Designing a minibinder against a GrpB-like protein

A helical tyrosine, with a ring for packing and a hydroxyl for hydrogen bonding, stood out at the binding site. It belonged to the target, a GrpB-like predicted nucleotidyltransferase (UPF0157 family) from Pseudomonadota.

Target sequence: MNDEAHEKSLGLRDGTLRLMPYRPEWPELYQQEAARIERSVPSDLDIQIHHIGSTSVEGLAAKPILDIALVAKKEDEPRVADALEALGYADRGERSGRHFIREEGMGVRTHNLHLYAPNDDRMIKQIAFRDILRRNPQARDEYMSIKISLLGGARQDYAPGKTDFITALLSA

Starting 73-residue binder: MEPLTPQDILDFEFPEFDGDDSAELPPSLQEEIEEVRTQPPVEALESYFELVEKYDLDDYQASALIFRIASGR

Folding the sequences together gives this model.
């Protein structure tokens, strides 16, 4: 049972930004949450669930918050949203799909979930980016360097050369 | 639907955060920050993880620390 690992590996207080070394518990916690979602969603709905974001990449430092992509037909969205709210997710409106969050207690974020229609380009690119980082350690190191630079200066300090790396990966 | 851009991916990872780094840090940690700031980014991040654990920092302190280590990069 990995409930204790959940308590140690996930959770970030609202208004803070903390990075952790990669935690091997993250894929297990994702699988547990995906199963929980599948059990809650009406069985007649066709859904897909993916682990995305930095916690889905072995060896990559990340915020201790799981990112989940949930794919469902647009017409099924209201029923999927109802199921997510029953599981304790709160609807945060549109941000890279319809954005839901789950917290542990007041103000400690543990999950971000993005609900997409099939073939949403944003979802497809999130999965492709994940797969690139999974297979390319040099890309992971450069991505970590970009994360640090973004924290140090978001505007003109975000040099065009650093974005060229991400652009090249996405354009390939 | 607009194509997903590199900036959209980065905004996904770092949603807008006020960046308040005012949490009080132990005095000896403040001296270590200056050493870490001189390190290449991946090495600085490894030092950050060690310092968070060494000083048992809470989320507010860990937030202030990463922000100060990253500042000016």
């Amino acid at each position: 049972m990995n409930d204790e690992a959940h308590e140690k590996s996930l959770g970030l207080r609202d208004g803070t930004l903390r990075l952790m070394p990669y935690r091997p518990e993250w894929p297990e916690l994702y699988q547990q949450e995906a199963a929980r979602i599948e059990r809650s969603v009406p069985s007649d709905l066709d859904i897909q669930i993916h682990h995305i974001g930095s916690t889905s990449v072995e060896g990559l430092a990340a915020k201790p918050i799981l990112d989940i992509a949930l794919v469902a037909k647009k017409e099924d969205e209201p029923r999927v949203a109802d199921a997510l709210e029953a599981l304790g997710y709160a609807d945060r409106g549109e941000r890279s799909g319809r954005h839901f969050i789950r917290e542990e207690g007041m103000g400690v974020r543990t999950h971000n979930l993005h609900l997409y229609a099939p073939n949403d380009d944003r979802m497809i690119k999130q999965i492709a980016f994940r797969d690139i980082l999974r297979r390319n350690p040099q890309a992971r190191d450069e991505y970590m360097s970009i994360k640090i630079s973004l924290l140090g200066g978001a505007r003109q300090d975000y040099a065009p050369g650093k974005t060229d790396f991400i652009t090249a990966l996405l354009s390939a | 639907m607009e194509p997903l851009t590199p900036q959209d991916i980065l905004d996904f990872e770092f949603p807008e955060f006020d960046g308040d780094d005012s949490a009080e840090l132990p005095p000896s940690l403040q001296e270590e920050i200056e050493e870490v700031r001189t390190q290449p980014p991946v090495e600085a991040l490894e030092s950050y993880f060690e310092l968070v654990e060494k000083y048992d920092l809470d989320d507010y302190q860990a937030s202030a620390l990463i922000f100060r280590i990253a500042s000016g990069r």

Every structure and binding effect here was computed, a presumably reasonable guess rather than a measurement. Each trial modified the incumbent, the best design so far. Substituted residues belong to the binder, and their partners to the target.

Trial 1 changed E to Q at position 13, Y to N at 48 and S to D at 63. E13 had hydrogen-bonded to S54, Y143 and K63, Y48 had touched L19, and S63 had bonded to L17's backbone. Predicted affinity fell sharply. No reliable pose emerged, leaving the cause unclear.

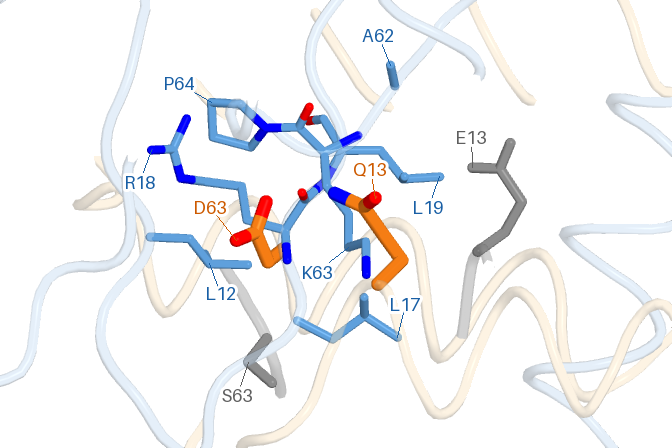
E to Q at 13 and S to D at 63, overlaid on the incumbent's pose near target L17 and K63, with old side chains gray, new ones orange and target residues blue. Throughout, dashed lines are the polar contacts of just the one model drawn; the text goes by what most predictions agree on, which may be fewer bonds.

Trial 2 changed P to M at position 15, which had grazed K63 and R95, and S to V at 63, beside T16 and L17. The prediction was a large setback. M15 reached H114, while valine, lacking a hydroxyl, lost the bond to L17, a plausible cost.

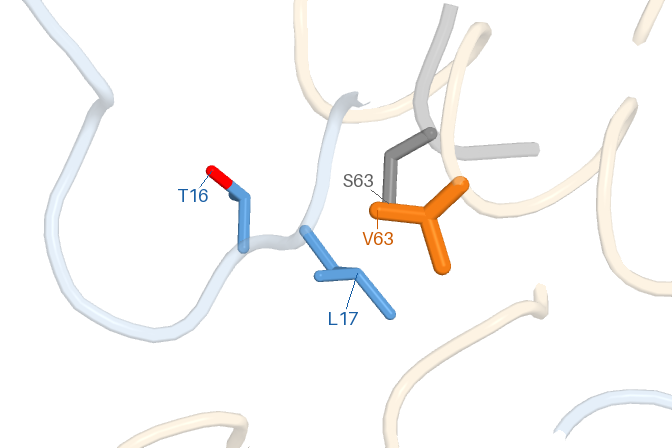
S to V at 63, with target T16 and L17.

Trial 3 changed E to A at position 13, against Y143 and K147, and L to N at 45, against L19, M144 and I148. Together they produced a loss in modelled binding. A13 kept only Y143, and N45 bonded to backbone atoms but left L19. Reduced nonpolar packing may have been responsible.

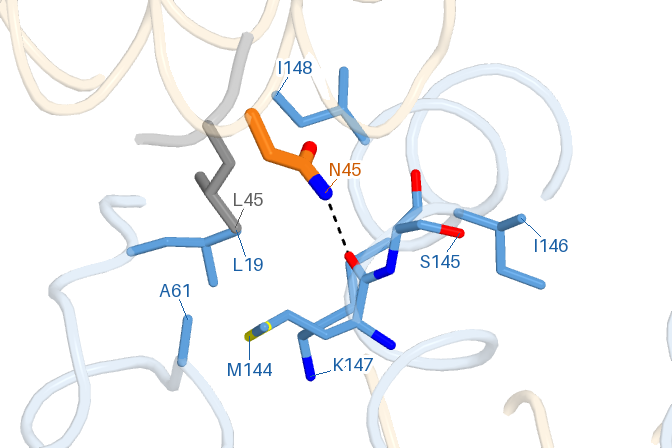
L to N at 45, with target L19, M144, S145 and I148.

Trial 4 changed I to Y at position 9, Y to E at 48 and R to W at 73. Y48 had rested on L19, while the others had only brushed the target. The expected result was much weaker binding. Without a dependable pose, no substitution could be singled out.

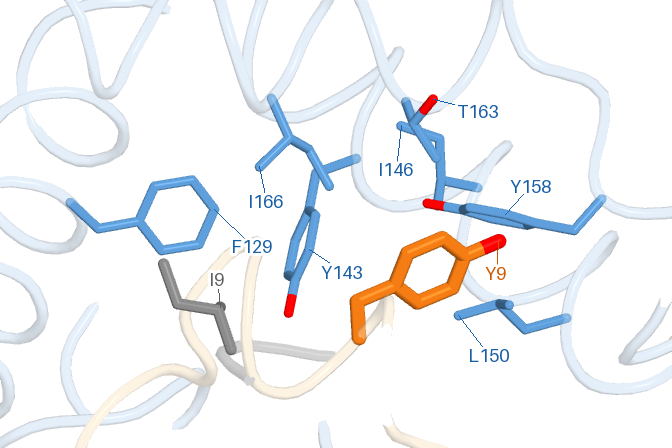
I to Y at 9, overlaid on the incumbent's pose near target F129, Y143 and I166.

Trial 5 changed F to Y at position 12, E to D at 16 and Y to L at 48. F12 had touched I52, D67, H114 and Q126, E16 had skimmed R95, and Y48 had met L19. Computed affinity dropped steeply. Y12 hydrogen-bonded to D67 but shed I52 and H114, and L48 lost L19, perhaps being too short.

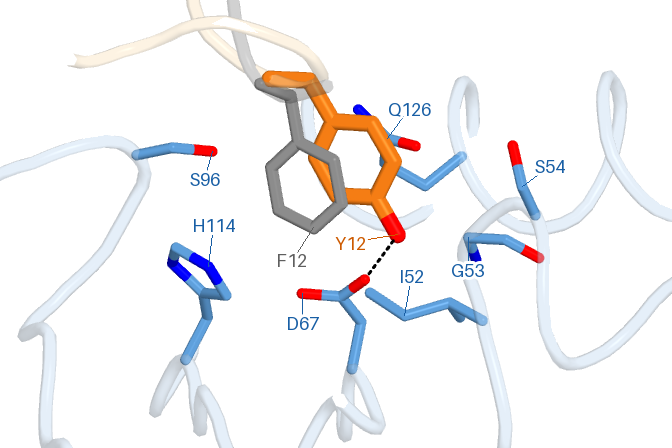
F to Y at 12, with target I52, D67, H114 and Q126.

Trial 6 changed E to Q at position 2, which lacked a steady partner, L to D at 4, against K125, and D to M at 59, which had bonded to R13's backbone and paired with R18. Predicted affinity fell. D4 let go of K125, and uncharged M59 merely touched R13, so the missing salt bridge probably contributed.

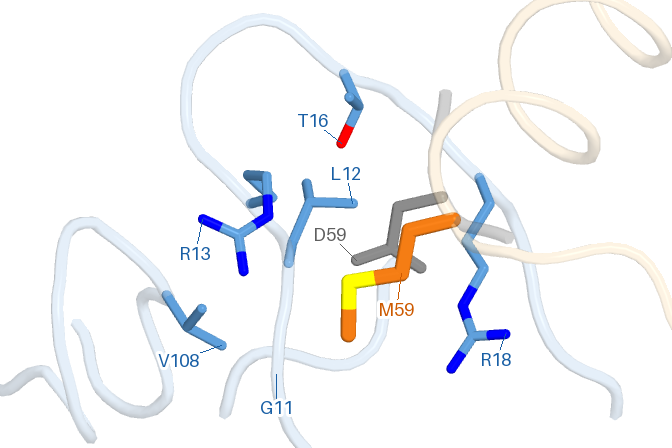
D to M at 59, with target R13, T16 and R18.

Trial 7 changed L to F at position 4, E to K at 13 and A to K at 70. These had touched K125, Y143 and K147, and I148 and L151, respectively. The prediction was a severe setback. No trustworthy pose resulted, though a lysine might have been repelled by target K147.

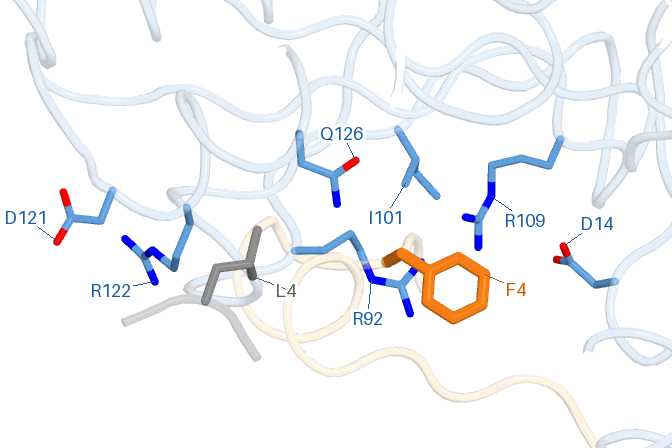
L to F at 4, overlaid on the incumbent's pose near target D121, R122 and Q126.

Trial 8 changed F to Y at position 49, Y to Q at 60 and R to T at 73. F49 had covered L19, M20, P21 and A61, Y60 had touched R13 and T16, and R73 had grazed I148. Modelled binding suffered a large loss. Y49 lost L19 and A61, perhaps because its hydroxyl suited that nonpolar patch poorly, and Q60 lost R13.

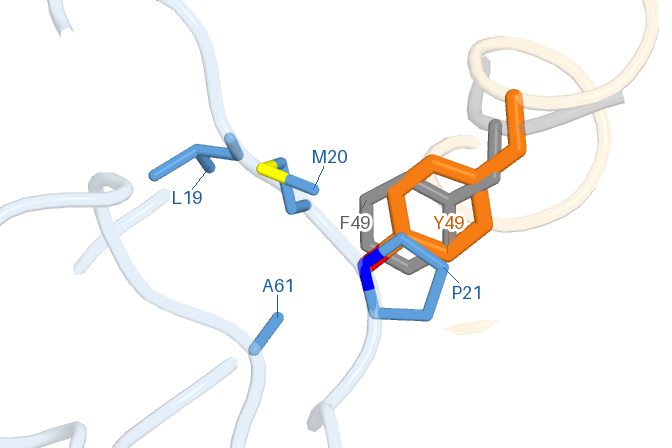
F to Y at 49, with target L19, M20, P21 and A61.

Trial 9 changed E to M at position 13, the hydrogen-bonding partner of S54 and Y143, and D to E at 18, which had no steady contact. Binding was expected to improve, and this pair became the incumbent. M13 lay against Y143, I146 and K147, while E18 hardly engaged. A long nonpolar chain probably suited this surface, although neighbors also shifted, with binder D8 pairing with K125 and E16 with K147.

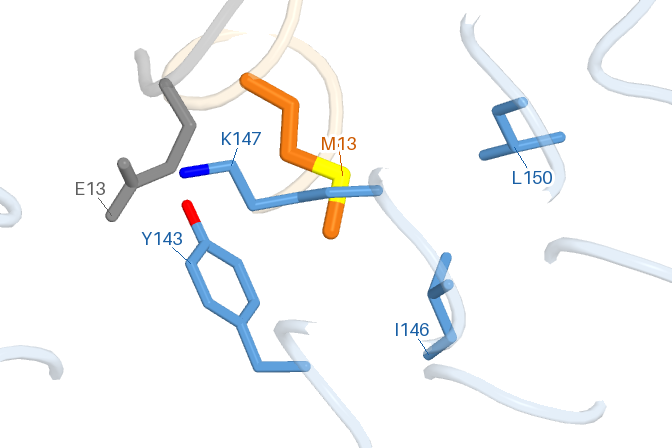
E to M at 13, old binder overlaid on the new pose, with target Y143, I146, K147 and L150.

Trial 10 changed F to L at position 14, against R155 and Y158, and V to F at 42, against S145. Computed affinity held about steady, and the incumbent stayed. L14 kept Y158 and F42 met M144, so gains and losses may have balanced.

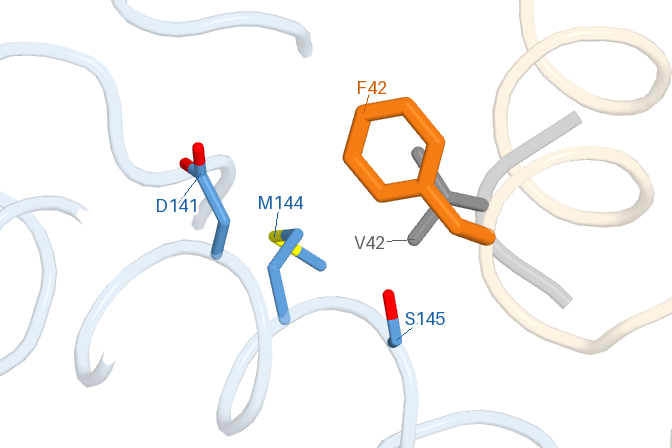
V to F at 42, with target D141, M144 and S145.

Trial 11 changed L to M at position 4, D to A at 8 and P to Q at 15. L4 had touched K125, A128, F129 and L170, D8 had paired with K125, and P15 had brushed K63. Predicted affinity fell. M4 kept only K125 and alanine could form no salt bridge, which probably loosened this end of the binder.

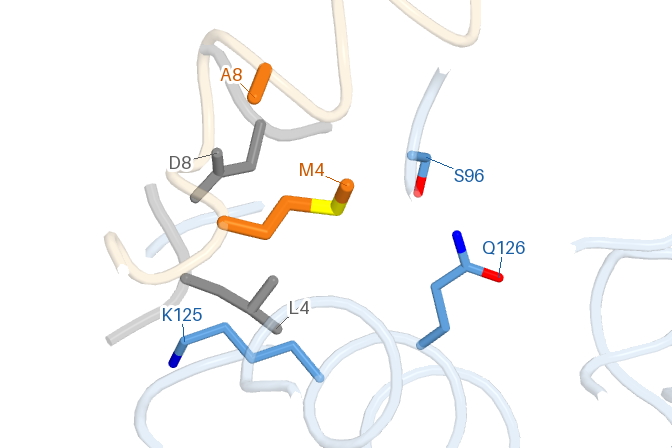
L to M at 4 and D to A at 8, old binder overlaid on the new pose, with target K125 and Q126.

Trial 12 changed E to S at position 16, L to R at 45 and S to A at 63. E16 had bonded to S54 and K147, L45 had contacted L19, M144 and I148, and S63 had bonded to L17. The prediction was a major setback. The binder adopted another pose, with S16 at H99 and R45 at D164, suggesting that the original anchors had been lost.

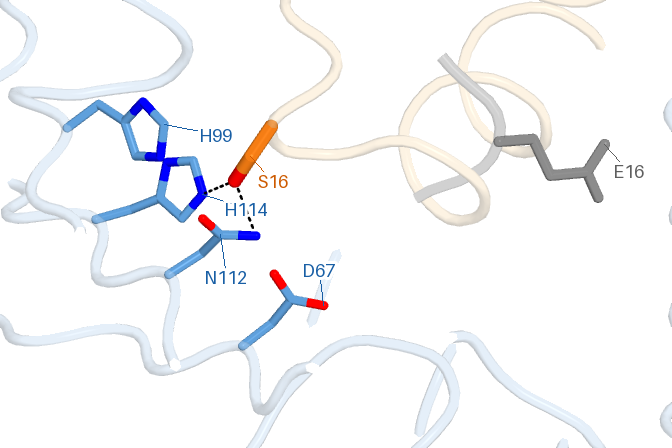
E to S at 16, old binder overlaid on the new pose, with target H99, N112 and H114.

Trial 13 changed E to P at position 2, which had skimmed K125, D to N at 20, backbone-bonded to G15, and P to D at 41, against S145 and I148. These produced a loss in modelled binding. P2 touched K125 and D41 bonded to S145, but perhaps neither offset N20's departure from G15.

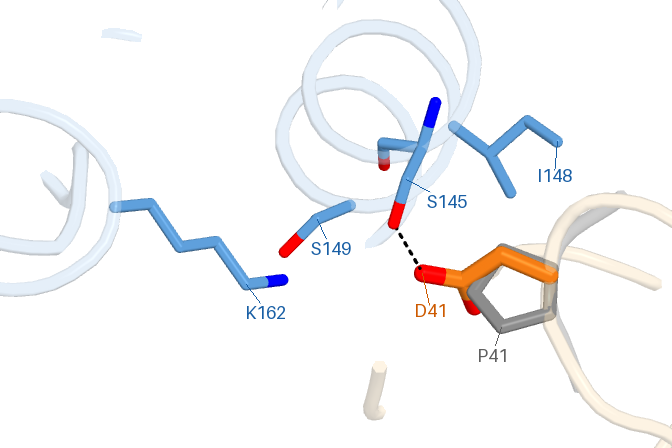
P to D at 41, with target S145 and I148.

Trial 14 changed F to M at position 12, F to L at 17 and Y to E at 60. F12 had touched K125, Q126 and F129, F17 had touched K147, L150 and L151, and Y60 had touched R13 and T16. Binding was expected to improve, and all three entered the incumbent. M12 and L17 kept the same partners, while E60 formed a salt bridge with R13. That charge pairing, unavailable to glutamine, may have helped, though it was never tested alone.

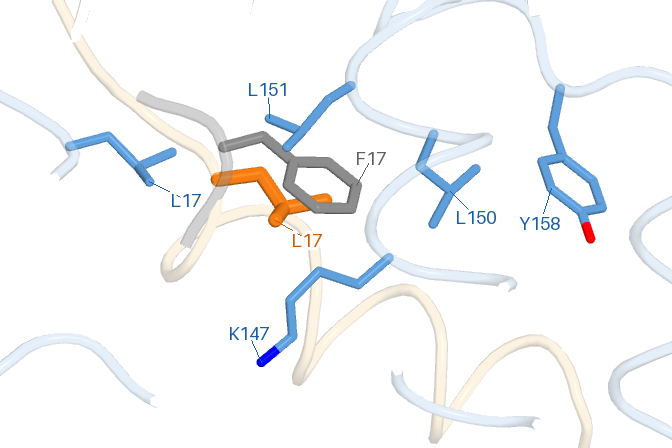
F to L at 17, with target K147, L150 and L151.

Trial 15 changed T to G at position 5, G to W at 19 and S to P at 71, loop residues that had only grazed L170, G15 to L17, and G152, respectively. Computed affinity dropped steeply. W19 reached T16 and L17, and P71 met S149, but binder E16 lost S54. Altered loop geometry may have outweighed the added packing.

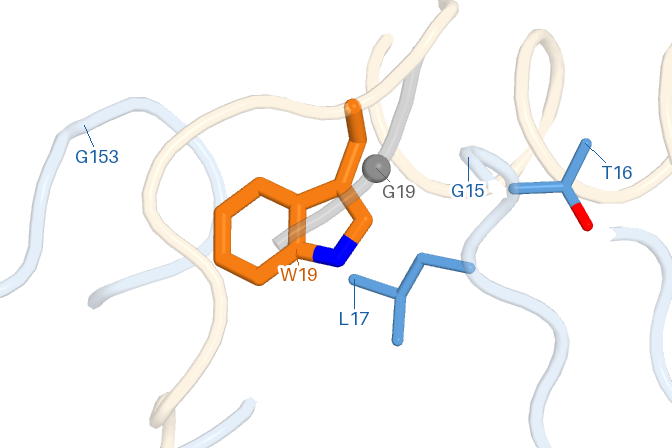
G to W at 19, with target G15, T16 and L17.

Trial 16 changed L to F at position 17, against K147, L150 and L151, G to N at 19, lightly touching G15 to L17, and A to S at 70, against L151. Predicted affinity fell sharply. F17 left K147 and L150, N19 found no partner, and S70 bonded to I148's backbone. Phenylalanine had been tolerated earlier, so losing the flexible glycine was another plausible cause.

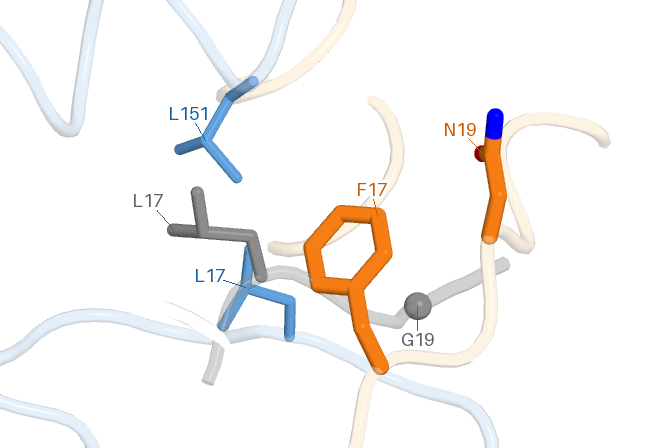
L to F at 17 and G to N at 19, old binder overlaid on the new pose, with target L17 and L151.

The best design came from trial 14 and retained the substitutions of trial 9. It was predicted to bind far better than the start, with a confidently modelled interface.

Final binder: MEPLTPQDILDMMFPELEGDDSAELPPSLQEEIEEVRTQPPVEALESYFELVEKYDLDDEQASALIFRIASGR

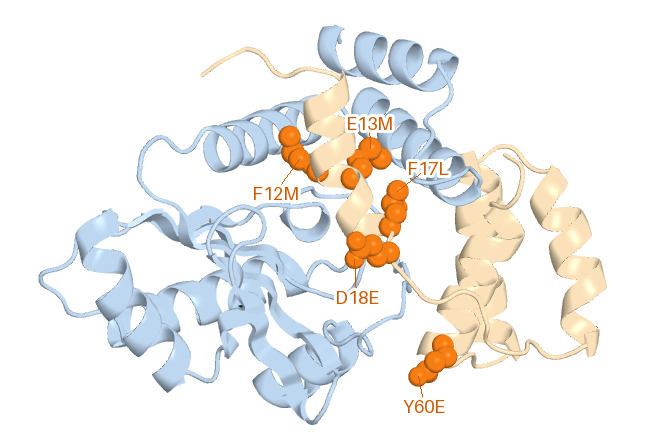
The final complex, target pale blue and binder pale orange, with side chains differing from the start as orange spheres.

The predictions favored flexible nonpolar side chains against the target's helices: binder M12 on F129, M13 on Y143 and I146, and L17 on L150 and L151, supported by L4 near F129. Binder L45, Y48 and F49 covered target L19. Acids at binder positions 8, 16, 59 and 60 met target K125, K147, R18 and R13, respectively, and serine at 63 bonded to the backbone of target L17.

The predictions argued against polar replacements at binder positions 45 and 48, lysine at 13, and giving up D8, G19, D59 or S63. Because substitutions always came in groups, each of these preferences remained an inference.